# Shaping a minibinder against a C-methyltransferase domain

The target is a C-methyltransferase domain-containing protein from a Pelagibacterales bacterium.

Target sequence: MESRNIKLTKNLQKKIYKVRENVRKNILKLKSKNSKVIGYGSPAKATTALNFFGISSEIECIVEDNKLKHGKFLPGMNIPIVSRSEIKPKPDYALVLAWNFFDEIKKNNIDLAQKFINIKDLES

Starting minibinder sequence: MSSFGLSKEDVEEIKKENPEIVKRGLEILERFDKEPKEEPEEISEEELLMAEIAFILGVAEGLF

Every structure described here, and every gain, loss or lack of change in binding, is computed rather than measured.

## The binder's loops and first helix

The first round makes E41L, in the loop between the binder's second and third helices, and predicted binding is reduced. The comparison is always with the reference, the best design so far, which for now remains the starting sequence. Binder E41 forms a backbone hydrogen bond with target G76, whereas leucine only grazes target P75 and G76. The whole binder shifts, and its F4 leaves target I16 and F52, so the cost may extend well beyond the loop.

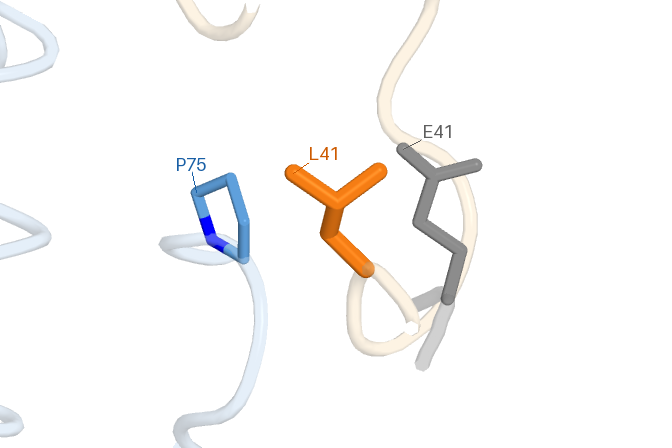
E41L near target P75, with the old binder laid onto the new pose, the old side chain in gray, the new one in orange and the target's residues in blue. The close-ups each come from a single predicted structure, whose polar contacts are dashed; only those that persist from model to model count as bonds in the text.

N18L, in the loop after the first helix, is predicted to diminish binding sharply. The binder's asparagine rests against target K7 and hydrogen-bonds to its backbone. Leucine is similar in size but has no amide to make that bond. This is a plausible cause, although the variant cannot be placed reliably enough to read its contacts.

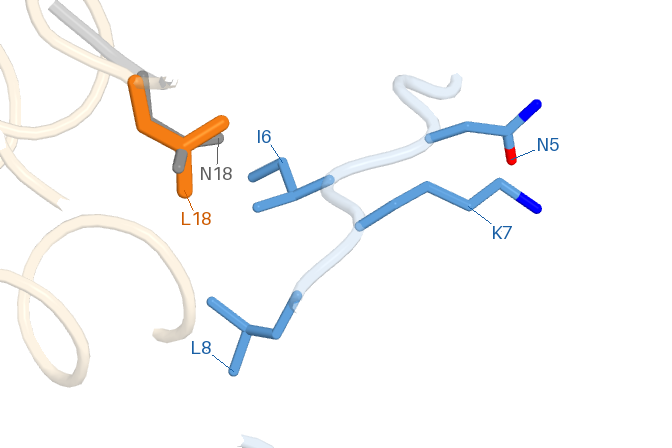
N18L with target N5, I6, K7 and L8.

Back in the loop before the third helix, E41K reduces predicted binding. The backbone bond to target G76 survives the charge reversal, while binder E52 loses its hydrogen bond to target N51. Keeping the local backbone contact is apparently not enough. Since both leucine and lysine fall short, glutamate may help position this loop in a way the contacts do not reveal.

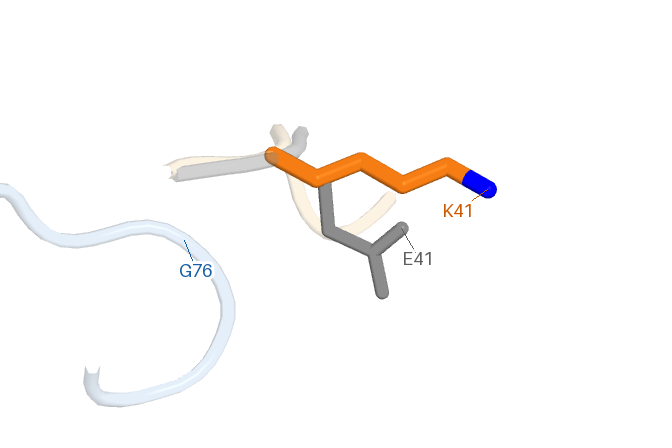
E41K beside target G76.

With I14S, in the first helix, predicted binding falls. Isoleucine lies against target L8 and L12, a natural match of aliphatic side chains. Small, polar serine only skims those residues and target T9, probably leaving the patch poorly covered. Binder F4 also moves from target I16 and F52 toward W99, K120 and E123.

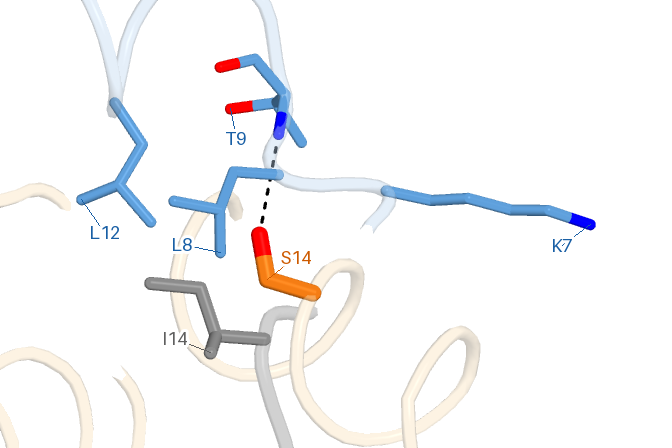
I14S among target K7, L8, T9 and L12.

## Along the third helix

L48V, early in the binder's third helix, is predicted to diminish binding. Both side chains touch target N51, but valine is shorter and its branching suits a helix less well, either of which could matter. Salt bridges appear from binder D33 to target K69 and from binder E52 to target R20, yet binder F4 again loses target I16 and F52.

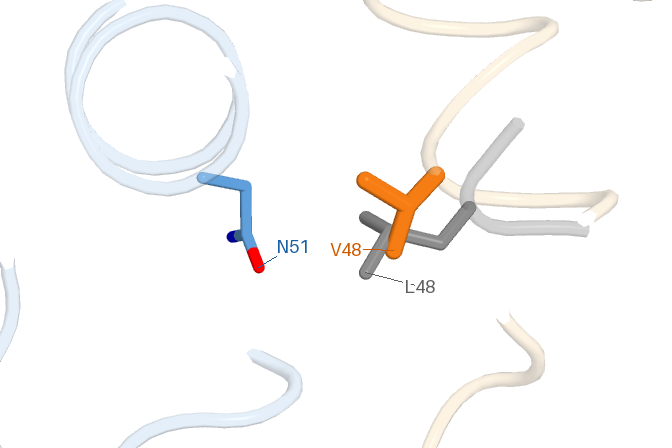
L48V next to target N51.

At the same position, L48F improves predicted binding. Phenylalanine keeps the contact with target N51 and also reaches target G76. Glycine has no side chain, so its backbone offers a surface on which a flat ring can rest. Taken with the valine result, this suggests that reach is useful here. The L48F design becomes the reference.

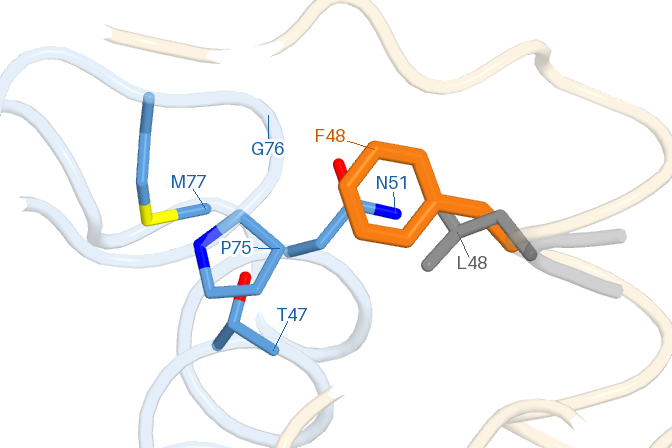
L48F with target T47, N51, P75, G76 and M77.

One helical turn along, E52D greatly reduces predicted binding. The binder's glutamate lies against target T48 and F52, and hydrogen-bonds to target N51 and the backbone of target F52. Aspartate has the same charge but is a carbon shorter, and it gives up both the T48 contact and the backbone bond. Side-chain length therefore seems to matter, even when the charge is preserved.

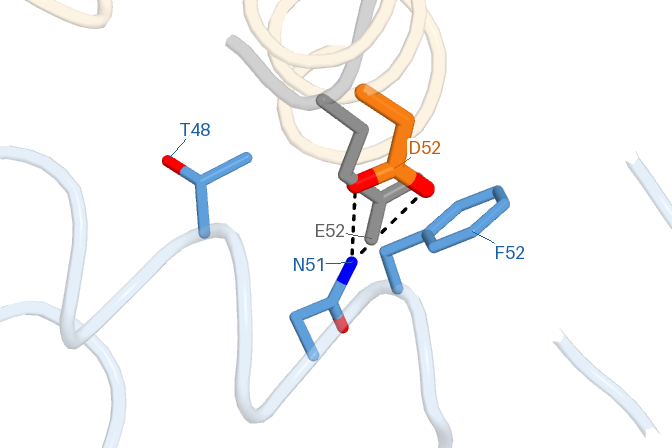
E52D facing target T48, N51 and F52.

Next door in the helix, I53L is predicted to boost binding. Moving the side chain's branch point switches its partner from target I6 to target M1, and binder L49 also lets go of I6. Leucine may fit better against the flexible methionine, and it generally favors a helix more than isoleucine does, though the contacts alone do not settle the reason. The reference now carries L48F and I53L.

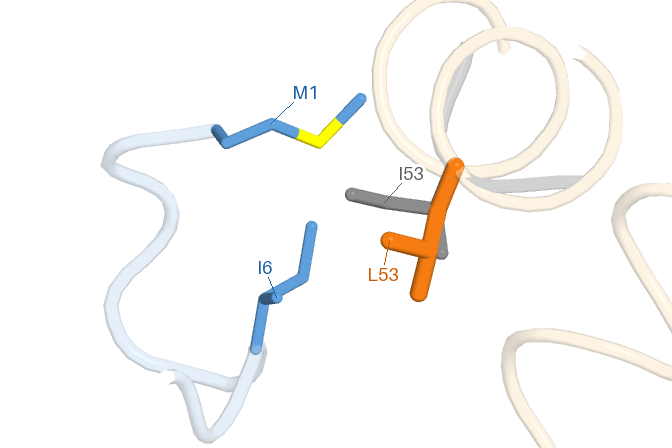
I53L near target M1 and I6.

F55W, farther along the third helix, leaves predicted binding essentially unchanged. Phenylalanine touches target K45, T48, A49 and W99. The larger tryptophan trades K45 for target F52 and F53, while binder F4 loses its own contact with F53. The gains and losses may simply cancel, and the reference keeps phenylalanine.

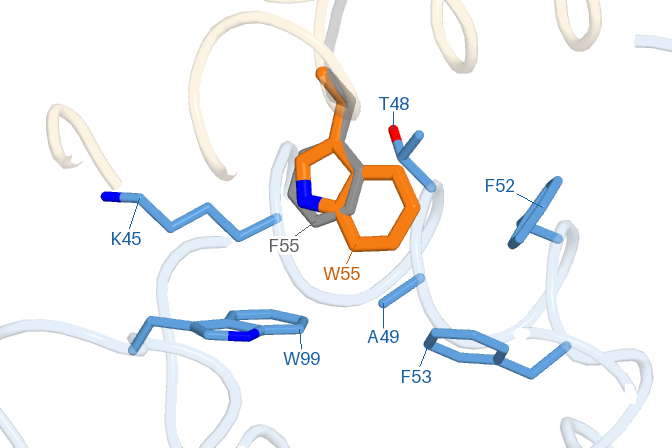
F55W among target K45, T48, A49, F52, F53 and W99.

The next round repeats E52D, now with leucine at neighboring binder position 53, and predicted binding is reduced. As before, aspartate holds on to target N51 and still touches target F52, but loses target T48 and the bond to the F52 backbone. The penalty is milder this time, yet the same losses in both backgrounds support the idea that aspartate is too short.

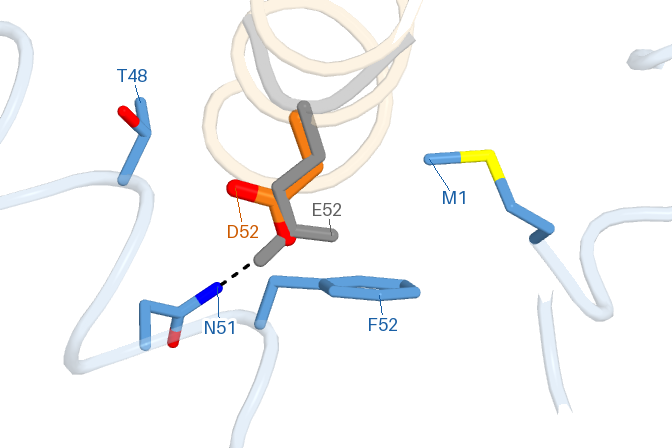
E52D with target M1, T48, N51 and F52.

## The N-terminal loop and the first two helices

D33E lengthens an acidic side chain in the binder's second helix and lowers predicted binding. Aspartate hydrogen-bonds to target S42 and the backbone of target A44, while its own backbone bonds to target K69. Glutamate preserves these and adds a salt bridge to K69, but it also comes close to target E64. Repulsion between the negative charges may outweigh the new attraction.

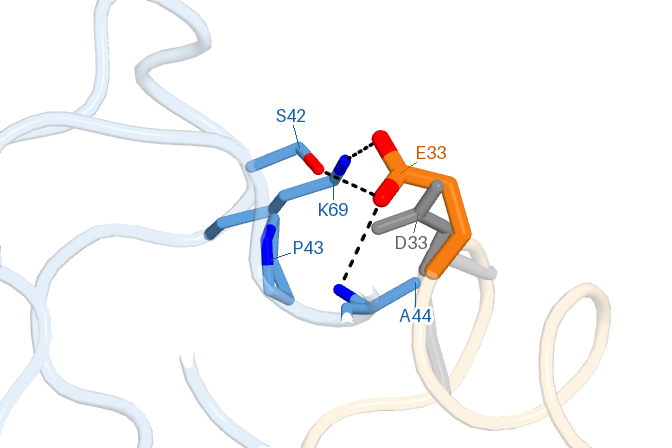
D33E beside target S42, P43, A44 and K69.

Predicted binding drops steeply with L6K, in the binder's N-terminal loop. Leucine nestles against target K15 and I16, whereas lysine retains only I16. A positive charge is probably unwelcome beside the target's own lysine and a hydrophobic surface. Nearby, binder F4 loses target I16 and F52, which may compound the damage.

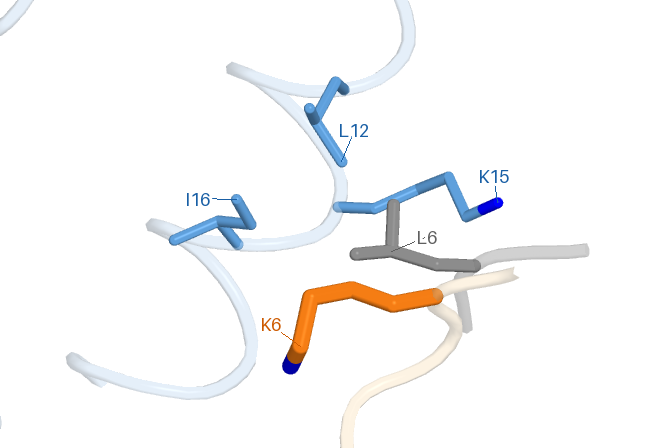
L6K near target L12, K15 and I16.

For I21M, near the start of the second helix, predicted binding is about the same. Methionine covers target N5 and I6 just as isoleucine does. This spot appears to accept either a branched or a flexible hydrophobic side chain, and the reference stays with isoleucine.

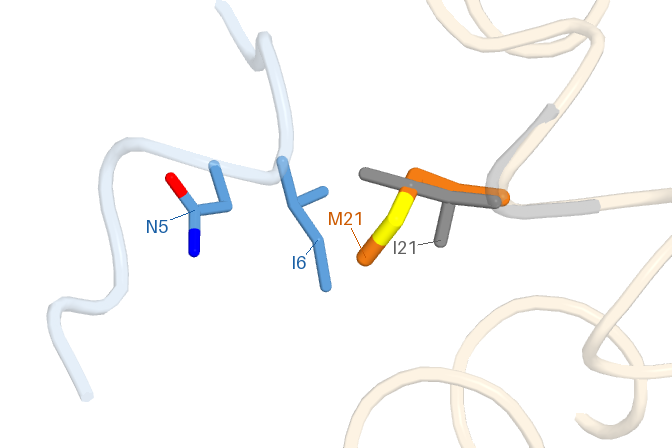
I21M against target N5 and I6.

The same exchange in the first helix, I14M, is predicted to diminish binding strongly. Isoleucine spans target L8 and L12, but methionine engages only L8. Hydrogen bonds also disappear from binder S3 to target W99 and E123, and from binder D33 to target S42. Together with I14S, this suggests that the site needs a shape that meets both leucines, and that being hydrophobic is not sufficient.

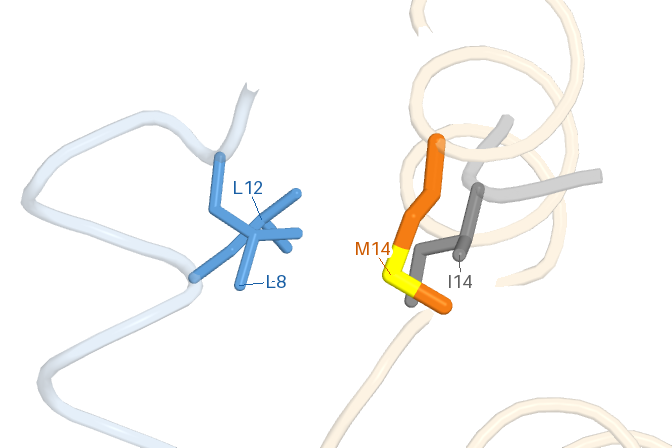
I14M with target L8 and L12.

## Around target W99 and F73

V59R, near the end of the binder's third helix, reduces predicted binding. Arginine maintains valine's contact with target W99 and adds a hydrogen bond to the backbone of target L97. However, binder S3 and F55 both lose W99, and binder F64 loses its backbone-to-backbone bond with target N100. The long, charged side chain seems to unsettle a cluster that compact valine leaves intact.

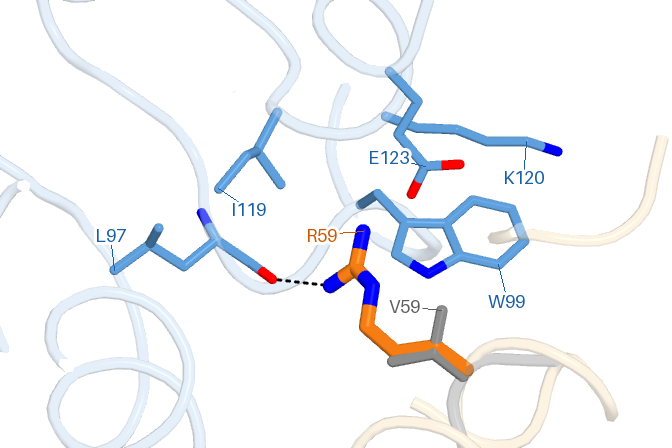
V59R among target L97, W99, I119, K120 and E123.

In the loop between the second and third helices, E39L brings a large reduction in predicted binding. Binder E39 makes only glancing contact with target F73, and the leucine variant yields no trustworthy bound arrangement. The contacts do not explain so large an effect. One possibility is that replacing a charged residue with a hydrophobic one changes the loop's preferred shape.

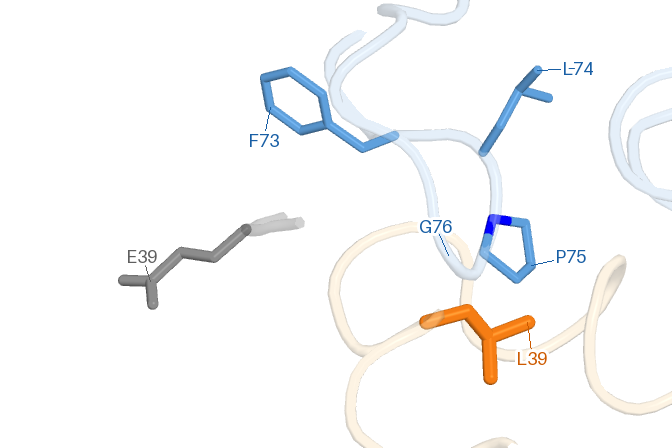
E39L near target F73, L74, P75 and G76, with the variant laid onto the earlier design's pose.

## The target's T48 helix and its surroundings

L29V, in the binder's second helix, is predicted to diminish binding substantially. Leucine sits against target A44 and T48, which the shorter valine can hardly reach. Small target side chains probably require a longer partner to close the gap. The binder's N-terminal loop also rearranges, with S3 losing its bonds to target W99 and E123, and F4 leaving target I16.

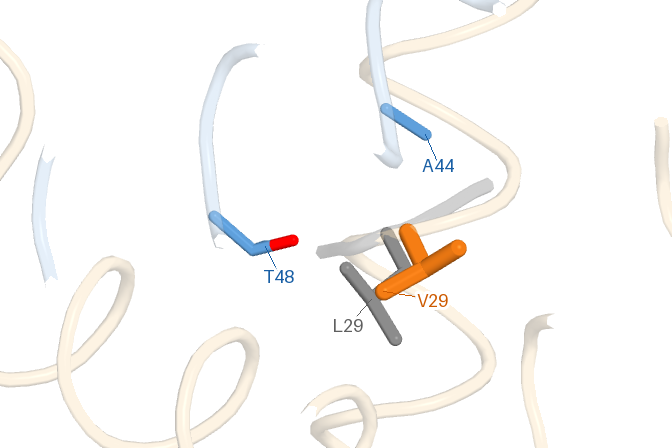
L29V opposite target A44 and T48.

Just past the second helix, P36V leaves predicted binding much reduced. Proline touches target K69, K72 and I81, while valine keeps the lysines but misses I81. Proline's ring also restricts the backbone, so its removal may loosen the loop. Binder S3 and F4 suffer the same losses as in the previous round, far along the chain from the substitution.

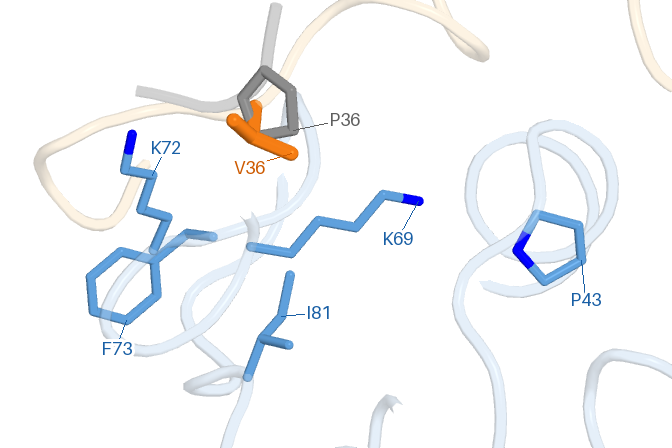
P36V with target P43, K69, K72, F73 and I81.

E52L removes a charge from the third helix, and predicted binding falls sharply. Leucine still lies against target T48 and F52, but cannot hydrogen-bond to target N51 or the backbone of target F52. New hydrophobic contacts from binder F48, L49 and M50 do not make up the difference, and the N-terminal loop is disturbed again. Read alongside E52D, this suggests that the position needs both glutamate's length and its polar tip.

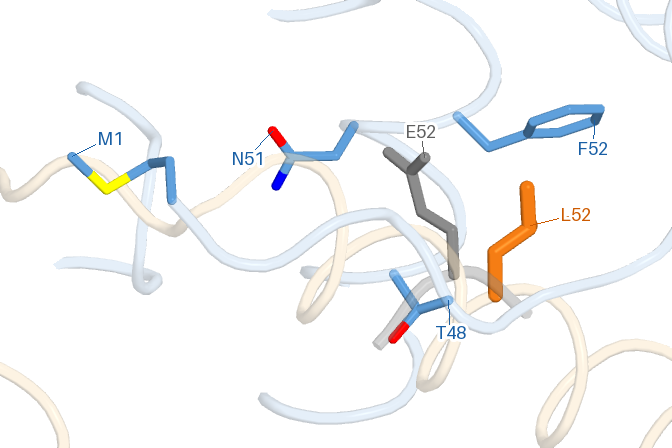
E52L beside target M1, T48, N51 and F52.

## The whole interface

The best design overall carries L48F and I53L, and its predicted binding is greatly improved over the start, with a confidently modelled interface.

Final minibinder sequence: MSSFGLSKEDVEEIKKENPEIVKRGLEILERFDKEPKEEPEEISEEEFLMAELAFILGVAEGLF

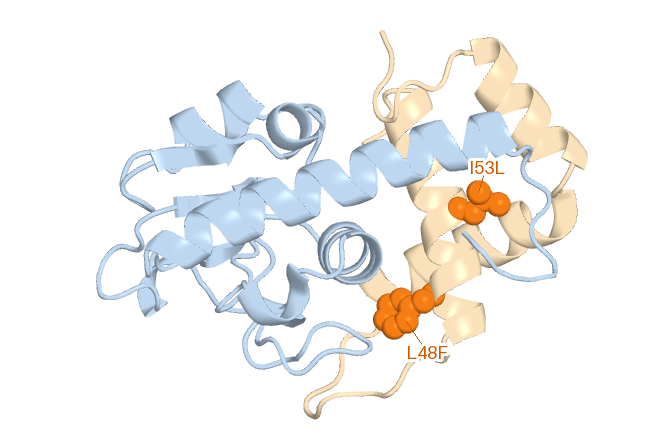
The final complex, with the target in pale blue, the binder in pale orange and the side chains changed by L48F and I53L as orange spheres.

The predictions favor a third helix that presents fitted hydrophobic side chains around a glutamate. Binder position 48 does best with an aromatic ring reaching target N51 and G76, and position 53 with a leucine against target M1. Between them, binder E52 supplies both packing and hydrogen bonds. Position 55 accepts phenylalanine or tryptophan, while position 59 prefers compact valine to arginine beside target W99.

Elsewhere on the binder, the predictions favor leucine at 6 against target K15 and I16, isoleucine at 14 across target L8 and L12, and leucine at 29 against target A44 and T48. Position 21 takes isoleucine or methionine. Short polar side chains suit binder positions 18 and 33, where asparagine and aspartate bond to the target's backbone. The binder's long loop does best with P36, E39 and E41 retained, even though those glutamates show little side-chain contact.

The changes to avoid, on these predictions, are shortening side chains that span a gap, replacing hydrogen-bonding groups with leucine, and bringing like charges near target K15 or E64. Many designs with weaker predicted binding also pull binder S3 away from target W99 or E123, or binder F4 away from target I16 and F52, so a new local contact is best judged by how well the rest of the interface holds.